Designing a Nanobody Against a Bacterial HEPN Domain-Containing Protein

The target is a bacterial HEPN domain-containing protein, with this sequence: MGVAEAMYEKGKYTYALFVGHLSLEKLLKALVVKTTQKHAPYTHSLPLLADKSGIQIPKKTIKSLARFMEFHFEARYPDEQQNFYKKCTKKFATKKLQEIREAFIWLKERL

The binder is a nanobody, numbered sequentially along the chain, and its starting sequence is: QVQLQESGGGLVQAGGSLRLSCAASGQYVYAIDMGWFRQAPGKEREFVALIRSLDDSTYYADSVQGRFTISRDNAETTVYLQMNSLKPEDTAVYYCAASFDLSGPRPSGFQYWGQGTQVTVSS

Predicted starting complex, target first:
């Protein structure tokens, strides 16, 4: 999360959200390893990792994790990438980064 | 593990309507992207419609735009395809598909598939 916040302070909003999303991916993979004692699956899907973690996760948080998949923009369709770049203003990034922090804190407390 | 169950296929006259349903079961299915594909005999499976879990935005193939409508129920686990103004060229097996990690409206972007339901449009 620290790198994501540094990118945000520099005005690199798309990269701040991408890095914030990766922080959640790494955290969810750590939760999978903790709960299963097995290697985390090779995937970028936050909802799939949440399912494999075995942790009871509220519907609101799961829906947020699904929405954060938009920030993995290199894996998106070209039109989805362009739409994300256009809508990723400071206001949008501020709101989404706060949602990422909230999900991160919630999940971290279960690590 | 997501399972998809289609229903609503059948025989209909040209100009008629059908409504297909796809019920998703499994964990976190209310956050899954869902869509429809179809395959006519001797042809490749083609995209028909998609509804995104992110914001319920919808996408359609050009051949069905304005005639077909995809929607999701309030519980977000069942997706419908309302097919109006049906033509003989709409005859195909219609497949429900879903993904947590969708990268495009191509078949390779979907993780889960139903068994398919036959739609036959007679002239």
């Amino acid at each position: 999360m620290g790198v994501a916040e540094a990118m945000y302070e520099k005005g690199k909003y798309t990269y701040a959200l991408f890095v914030g999303h990766l922080s959640l991916e790494k955290l969810l993979k750590a939760l999978v390893v903790k709960t299963t004692q097995k290697h985390a699956p090779y995937t970028h899907s936050l909802p799939l990792l949440a399912d494999k973690s075995g942790i009871q996760i509220p519907k609101k948080t799961i829906k947020s994790l699904a929405r954060f998949m938009e920030f993995h923009f290199e894996a998106r369709y070209p039109d989805e990438q362009q739409n994300f770049y256009k809508k990723c203003t400071k206001k949008f990034a501020t709101k989404k980064l706060q949602e990422i922090r909230e999900a991160f804190i919630w999940l971290k407390e279960r690590l | 593990q997501v399972q998809l169950q289609e229903s609503g296929g059948g025989l209909v006259q040209a100009g008629g309507s059908l409504r297909l349903s796809c019920a998703a079961s499994g964990q976190y299915v209310y956050a899954i992207d869902m869509g429809w594909f179809r395959q006519a005999p001797g042809k490749e499976r083609e995209f028909v419609a998609l509804i995104r879990s992110l914001d319920d935005s919808t996408y359609y193939a050009d051949s069905v735009q304005g005639r077909f409508t995809i929607s999701r129920d309030n519980a977000e686990t069942t997706v419908y395809l309302q097919m109006n103004s049906l033509k003989p060229e709409d005859t195909a097996v219609y497949y429900c598909a879903a993904s947590f990690d969708l990268s495009g409206p191509r078949p390779s972007g979907f993780q889960y598939w139903g068994q398919g339901t036959q739609v036959t449009v007679s002239s």

The structures and the binding outcomes below are all computed, not measured, and only experiments could confirm them.

1. What happens if two neighbors in the binder's third loop, CDR3, change together, D101Y+L102G? In the starting design, D101 sits against the target's S45, and the backbone of L102 hydrogen-bonds to the target's R76. Computed binding stays about level, so the starting design remains the working design. Y101 reaches S45, M69 and R76, while G102 has only slight contact with R76 and Y77. Perhaps the wider reach of a large aromatic ring offsets the lost hydrogen bond, but the pair cannot be separated here.

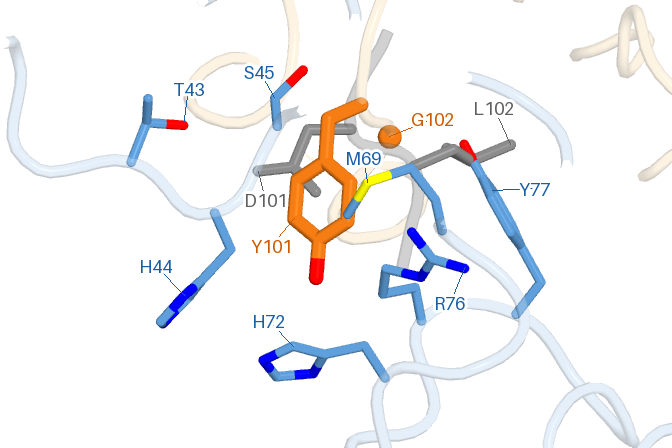
D101Y and L102G near target residues T43, H44, S45, M69, H72, R76 and Y77, with old side chains gray, new ones orange and the target's residues blue. The close-ups each come from a single predicted structure, whose polar contacts are dashed; the description keeps to bonds found in a majority of the models.

2. Can an aromatic ring stand in for a charge? The next candidate carries R52Y+S103I. R52, in CDR2, forms a salt bridge with the target's E80, though it also lies near the like-charged R76. S103, in CDR3, lightly touches A75, R76 and Y77. The pair is computed to be unfavorable, and the working design stays as it was. No reliable contacts are modelled for either new residue. One plausible reason is that tyrosine has no positive charge to offer E80, though S103I may share the blame.

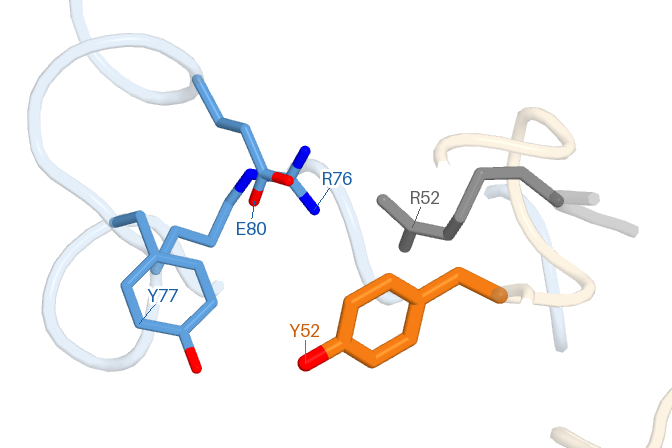
R52Y near target residues R76, Y77 and E80.

3. Would more aromatic bulk in CDR3 help? Consider L102W+P105F. L102 gives the backbone hydrogen bond to R76, and P105 rests against the target's Y77. The answer is neither yes nor no: this candidate is expected to bind about as well as the working design, which is kept. The new side chains have no dependable modelled position, so the contacts do not explain the result.

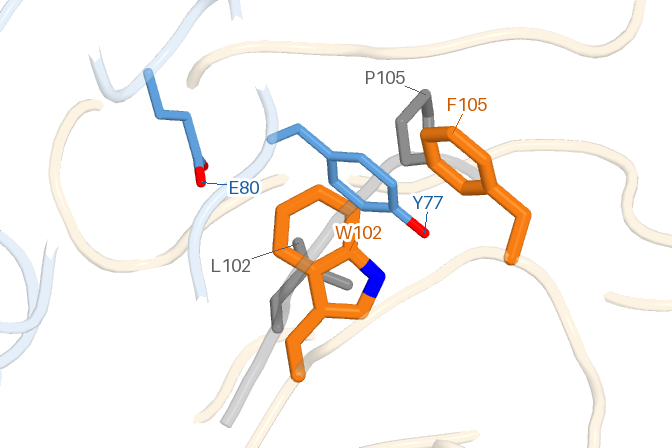
L102W and P105F near target residues Y77 and E80.

4. How much can a very small change in CDR1 matter? A31V exchanges one nonpolar side chain for a slightly larger one. A31 only grazes the target's I62 and A66. With valine there, computed binding goes up, and V31 is carried forward. It now sits firmly against I62, K63 and A66, even though the framework residue E76 loses its salt bridge with K63. The likely reason is size: valine covers more of this nonpolar patch than alanine can.

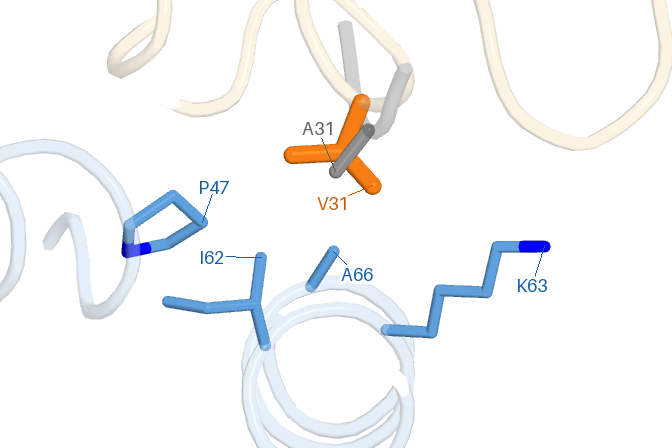
A31V near target residues P47, I62, K63 and A66.

5. What if D101Y returns, this time with a CDR2 substitution, as D55S+D101Y? D55 has no steady contact with the target. D101 hydrogen-bonds to T43 and touches S45. This candidate is expected to be a stronger binder, so S55 and Y101 both join the working design. Y101 now meets H44, S45 and R76, V31 also reaches P47, and R52 also meets Y77. S55 still has no steady contact. Tyrosine's larger surface may help, but removing the negative charge at 55 could matter too, and the two are not tested apart.

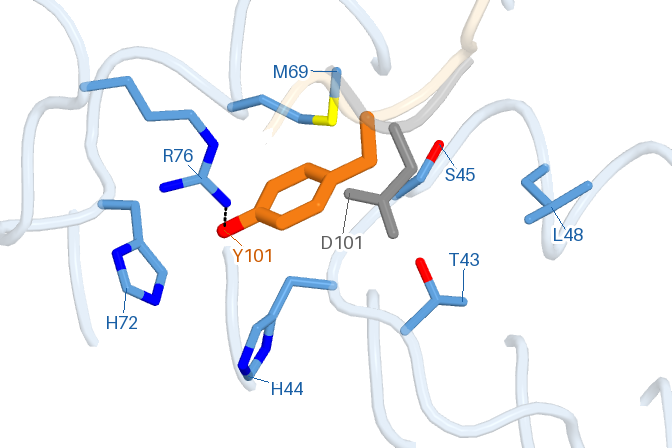
D101Y near target residues T43, H44, S45, L48, M69, H72 and R76.

6. Does F100 in CDR3 need its ring, or will any greasy side chain do? F100 lies against the target's P47 and L48, and its backbone hydrogen-bonds to S45. F100I keeps the nonpolar character but drops the aromatic ring. Computed binding goes down sharply, and F100 stays. No reliable contacts are modelled for I100. The size of the drop suggests that the broad, flat ring suits P47 and L48 in a way the branched isoleucine does not.

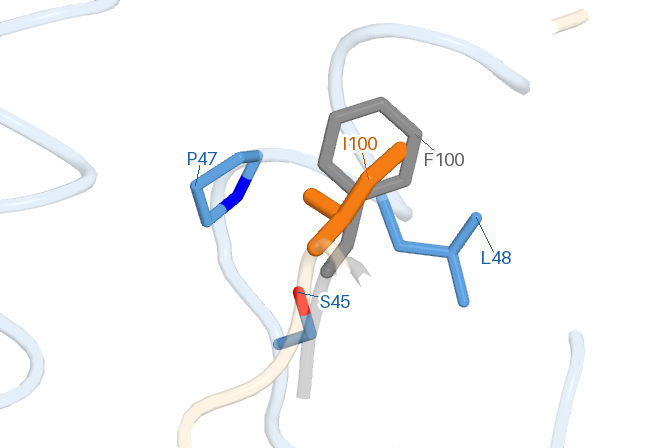
F100I near target residues S45, P47 and L48.

7. If aromatic residues serve CDR1 well, would larger ones serve it better? Try Y28W+Y30W. Y28 touches A50, D51 and I62, and its side chain hydrogen-bonds to the backbone of I55. Y30 lies against K59, I62 and K63. The double substitution is computed to be highly unfavorable, and both tyrosines remain. Neither tryptophan has a dependable modelled position. Their extra bulk may not fit the space the tyrosines occupy, though the result does not say which one does the harm.

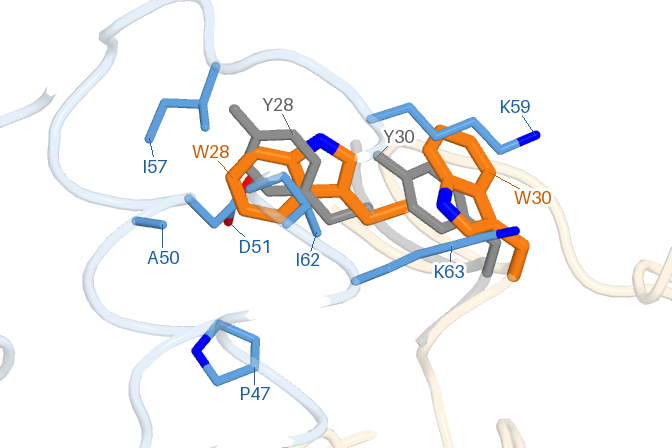
Y28W and Y30W near target residues P47, A50, D51, I57, K59, I62 and K63.

8. Could Y28 give way to something flexible and nonpolar instead? This candidate is Y28M+S55E. Y28 has the contacts just described, and S55 still has no steady partner. The candidate is expected to be a far weaker binder, so neither substitution is kept. No reliable contacts are modelled at either position. Methionine has no hydroxyl group with which to replace tyrosine's hydrogen bond to I55, which may account for part of the loss. The new negative charge at 55 may account for another part.

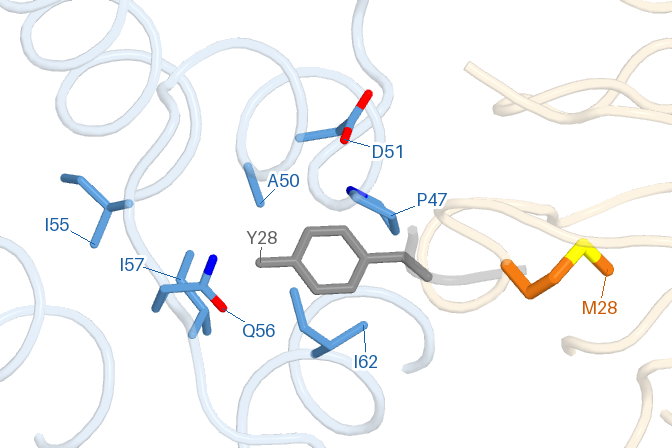
Y28M, laid onto the earlier design's pose, near target residues P47, A50, D51, I55, Q56, I57 and I62.

9. Back to position 100: is leucine, unbranched next to the backbone, a better stand-in than isoleucine? It comes here as F100L+Y112L. F100 covers P47 and L48, while Y112, also in CDR3, has slight contact with L48. Again computed binding falls a long way, and the working design is unchanged. Neither leucine is placed reliably. Both substitutions remove an aromatic ring, and the outcome fits the idea that F100's ring matters, although Y112L clouds the test.

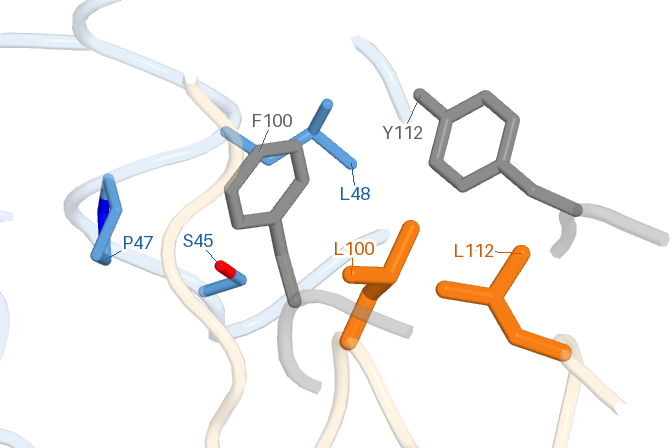
F100L and Y112L near target residues S45, P47 and L48.

10. What does a negative charge do at position 30? Y30E+L102G is the candidate. Y30 touches K59, I62 and K63, and L102 has its backbone hydrogen bond to R76. The pair is computed to be favorable, so E30 and G102 are carried forward. E30 keeps contact with K63, and G102 only skims Y77. Elsewhere S55 gains a hydrogen bond to E80, F100 reaches D51 and Q111 reaches L48, while Y28 loses A50, V31 loses P47 and Y101 loses H44. Opposite charge beside K63 is a sensible reason, but L102G may contribute as well.

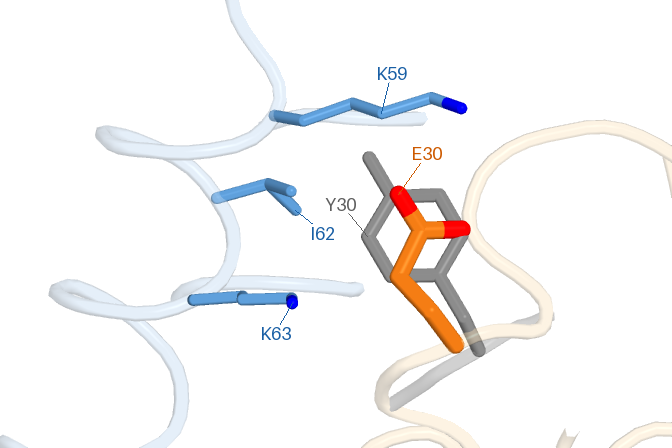
Y30E near target residues K59, I62 and K63.

11. Can methionine, long and flexible, replace F100? It arrives with a CDR2 substitution, as Y59H+F100M. Y59 touches Y77 and D79 and hydrogen-bonds to D79. F100 covers P47, L48 and D51. This candidate is expected to be a weaker binder, and the working design holds. M100 keeps P47, L48 and the backbone hydrogen bond to S45 but loses D51. H59 turns to Y77 and E80. Y28 loses its hydrogen bonds to the backbone of I55 and I57, and S55 loses E80. These scattered losses may explain the drop, without showing which substitution causes them.

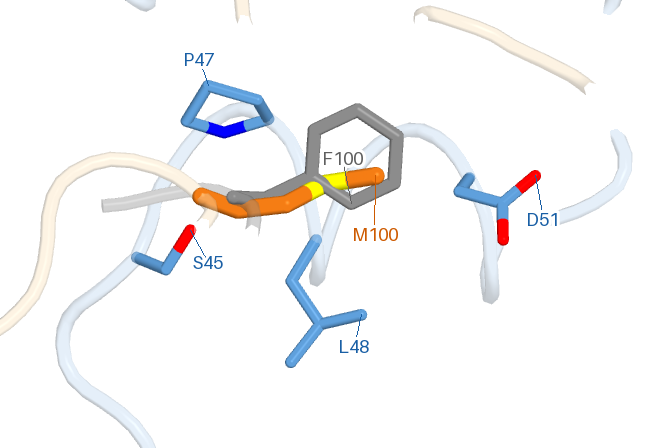
F100M near target residues S45, P47, L48 and D51.

12. Can an idle position be given a job? S99, at the start of CDR3, has no steady contact with the target. S99E puts a negative charge there, in a region where the target displays R76. Computed binding hardly moves, and S99 stays in the working design. In the model E99 makes only light contact with Y77 and no salt bridge with R76, which fits the flat result.

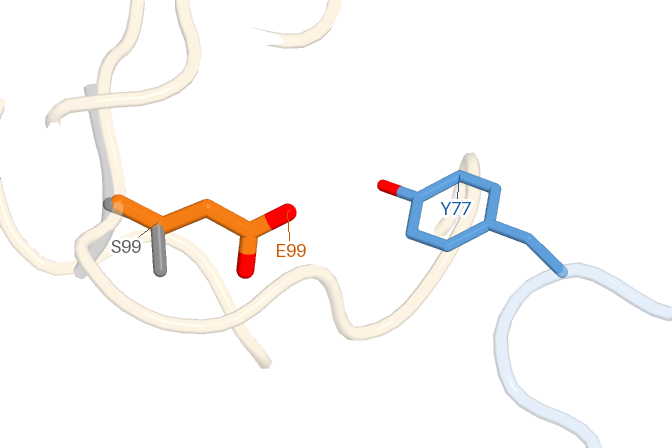
S99E near target residue Y77.

13. And if S99E is joined by a change two positions along, as S99E+Y101V? S99 is still idle, and Y101 now touches only M69. This time computed binding goes up, and E99 and V101 enter the working design. E99 forms a salt bridge with R76. V101 meets A66 and M69, and its backbone hydrogen-bonds to S45. E30 gains I62, while F100 gives up its own backbone bond to S45. Since S99E had little effect without Y101V, the gain seems to depend on the valine, perhaps because a smaller side chain leaves room for the salt bridge.

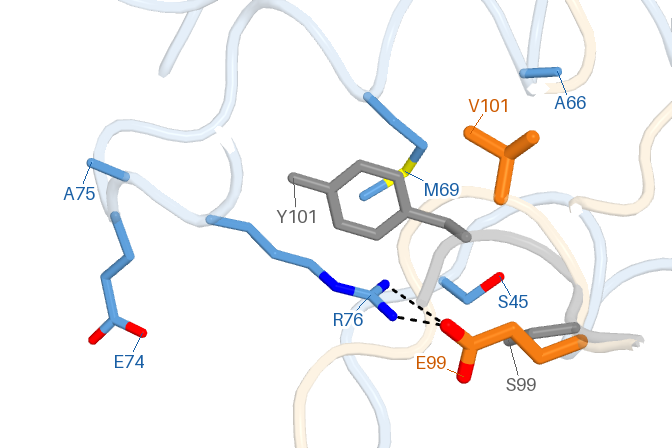
S99E and Y101V near target residues S45, A66, M69, E74, A75 and R76.

14. Does R106, in CDR3, matter? It has no steady contact with the target, and R106I trades its charge for a nonpolar side chain. The candidate is computed to bind about as well as before, so R106 is kept. I106 touches Y77 lightly, and Q111 loses L48. Small changes at the edge of the interface are in keeping with a small effect.

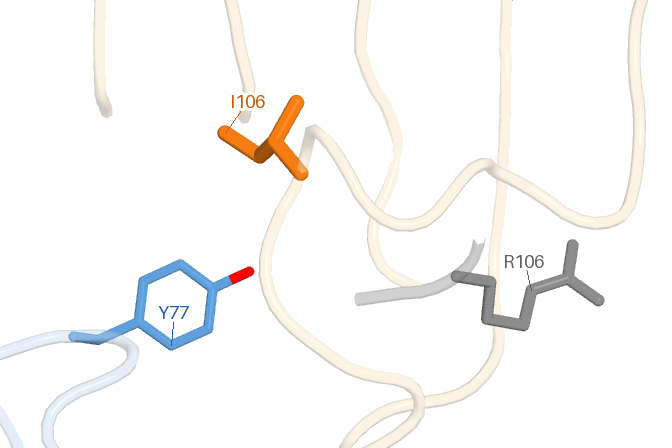
R106I near target residue Y77, with the old binder laid onto the new pose.

15. Would a polar ring do at position 101? The candidate is V101H+S103T. V101 touches A66 and M69 and has the backbone hydrogen bond to S45. S103 lightly contacts T43, S45 and L48. The pair is computed to be unfavorable, and V101 and S103 remain. H101 keeps only M69, T103 has no steady contact, and the E99 salt bridge with R76 disappears, as do E30's contact with I62 and S55's bond to E80. Histidine is more polar than valine and probably suits A66 and M69 less well, though S103T is not ruled out.

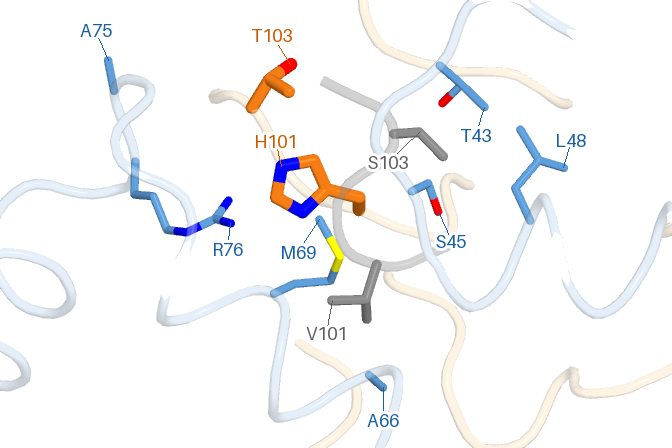
V101H and S103T near target residues T43, S45, L48, A66, M69, A75 and R76.

16. What if F100 becomes small and polar? F100N makes the change by itself, where F100 covers P47, L48 and D51. It is expected to be a much weaker binder, and F100 stays. N100 touches only L48. Y28 loses its hydrogen bond to the backbone of I55 and its contact with I57, and E30 loses I62. A polar amide is a poor match for the nonpolar surface of P47 and L48.

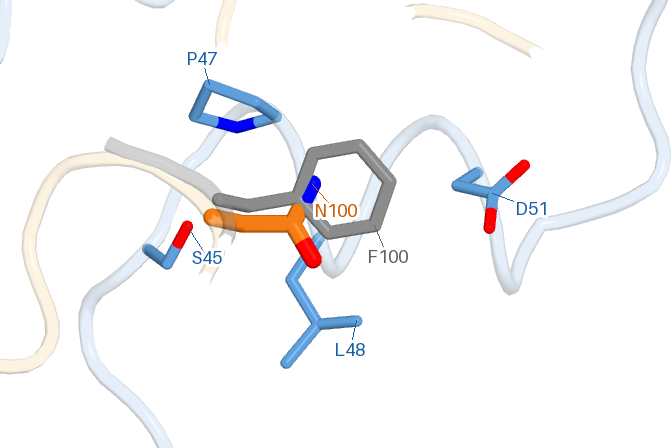
F100N near target residues S45, P47, L48 and D51.

17. Can CDR2 take a positive charge at position 50? Here it comes with a stiffer residue in CDR3, as L50K+G102P. L50 rests against Y77, and G102 has slight contact with T43, H44, S45 and M69. Computed binding goes down, so L50 and G102 are retained. K50 keeps Y77 and adds a hydrogen bond to it, but lies close to the like-charged R76. P102 sits against R76, and Q111 loses L48. Repulsion between K50 and R76 is a reasonable suspect, with G102P another.

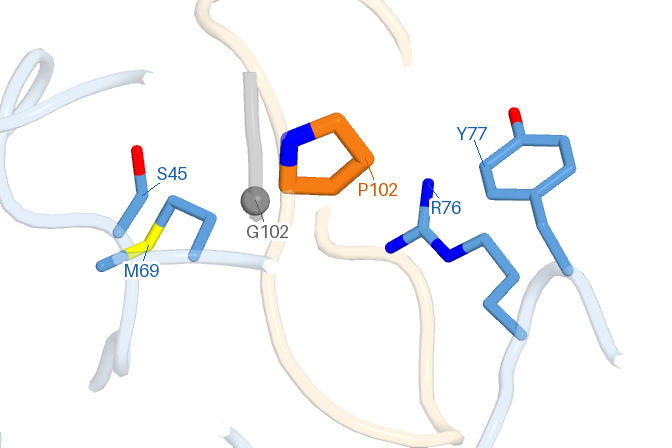
G102P near target residues S45, M69, R76 and Y77.

The overall best is therefore the candidate with S99E+Y101V, which also carries Y30E, A31V, D55S and L102G. It is computed to bind far better than the starting design, with moderate confidence in its modelled interface. Its sequence is: QVQLQESGGGLVQAGGSLRLSCAASGQYVEVIDMGWFRQAPGKEREFVALIRSLSDSTYYADSVQGRFTISRDNAETTVYLQMNSLKPEDTAVYYCAAEFVGSGPRPSGFQYWGQGTQVTVSS

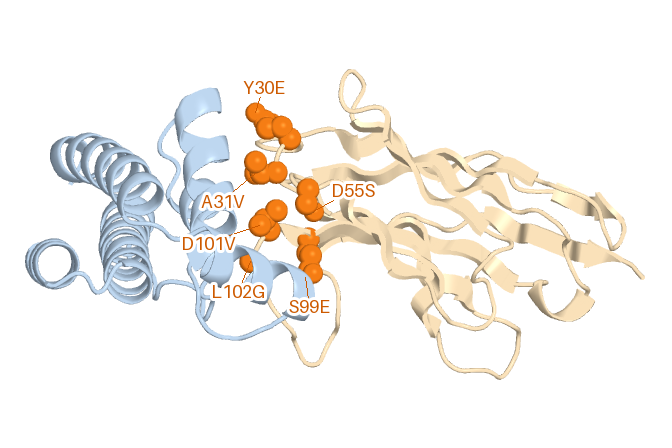
The whole final complex, with the target pale blue, the binder pale orange and the side chains that differ from the start shown as orange spheres.

So what does this target want from a binder? The predictions favor, above all, a phenylalanine at 100 against P47 and L48. Isoleucine and asparagine each cost a great deal alone, and leucine and methionine also did worse, though in company. They favor tyrosine at 28, which combines ring contacts with a hydrogen bond to the target's backbone; tryptophan and methionine fared badly there, each alongside another substitution.

Next to these, a compact nonpolar side chain suits position 31, where valine beat alanine on its own, and probably position 101, facing A66 and M69. Charge should answer charge: a negative side chain at 30 near K63, one at 99 for R76 when valine is at 101, and, more tentatively, R52 kept for E80. At 55, the small polar serine can hydrogen-bond to E80, while glutamate is a doubtful choice.

What the predictions advise against is losing the ring at 100, crowding CDR1 with tryptophans and, with less certainty, placing a positive charge at 50 near R76. Position 106 appears tolerant, and glycine at 102 is acceptable in the best design, though its own contribution remains unknown.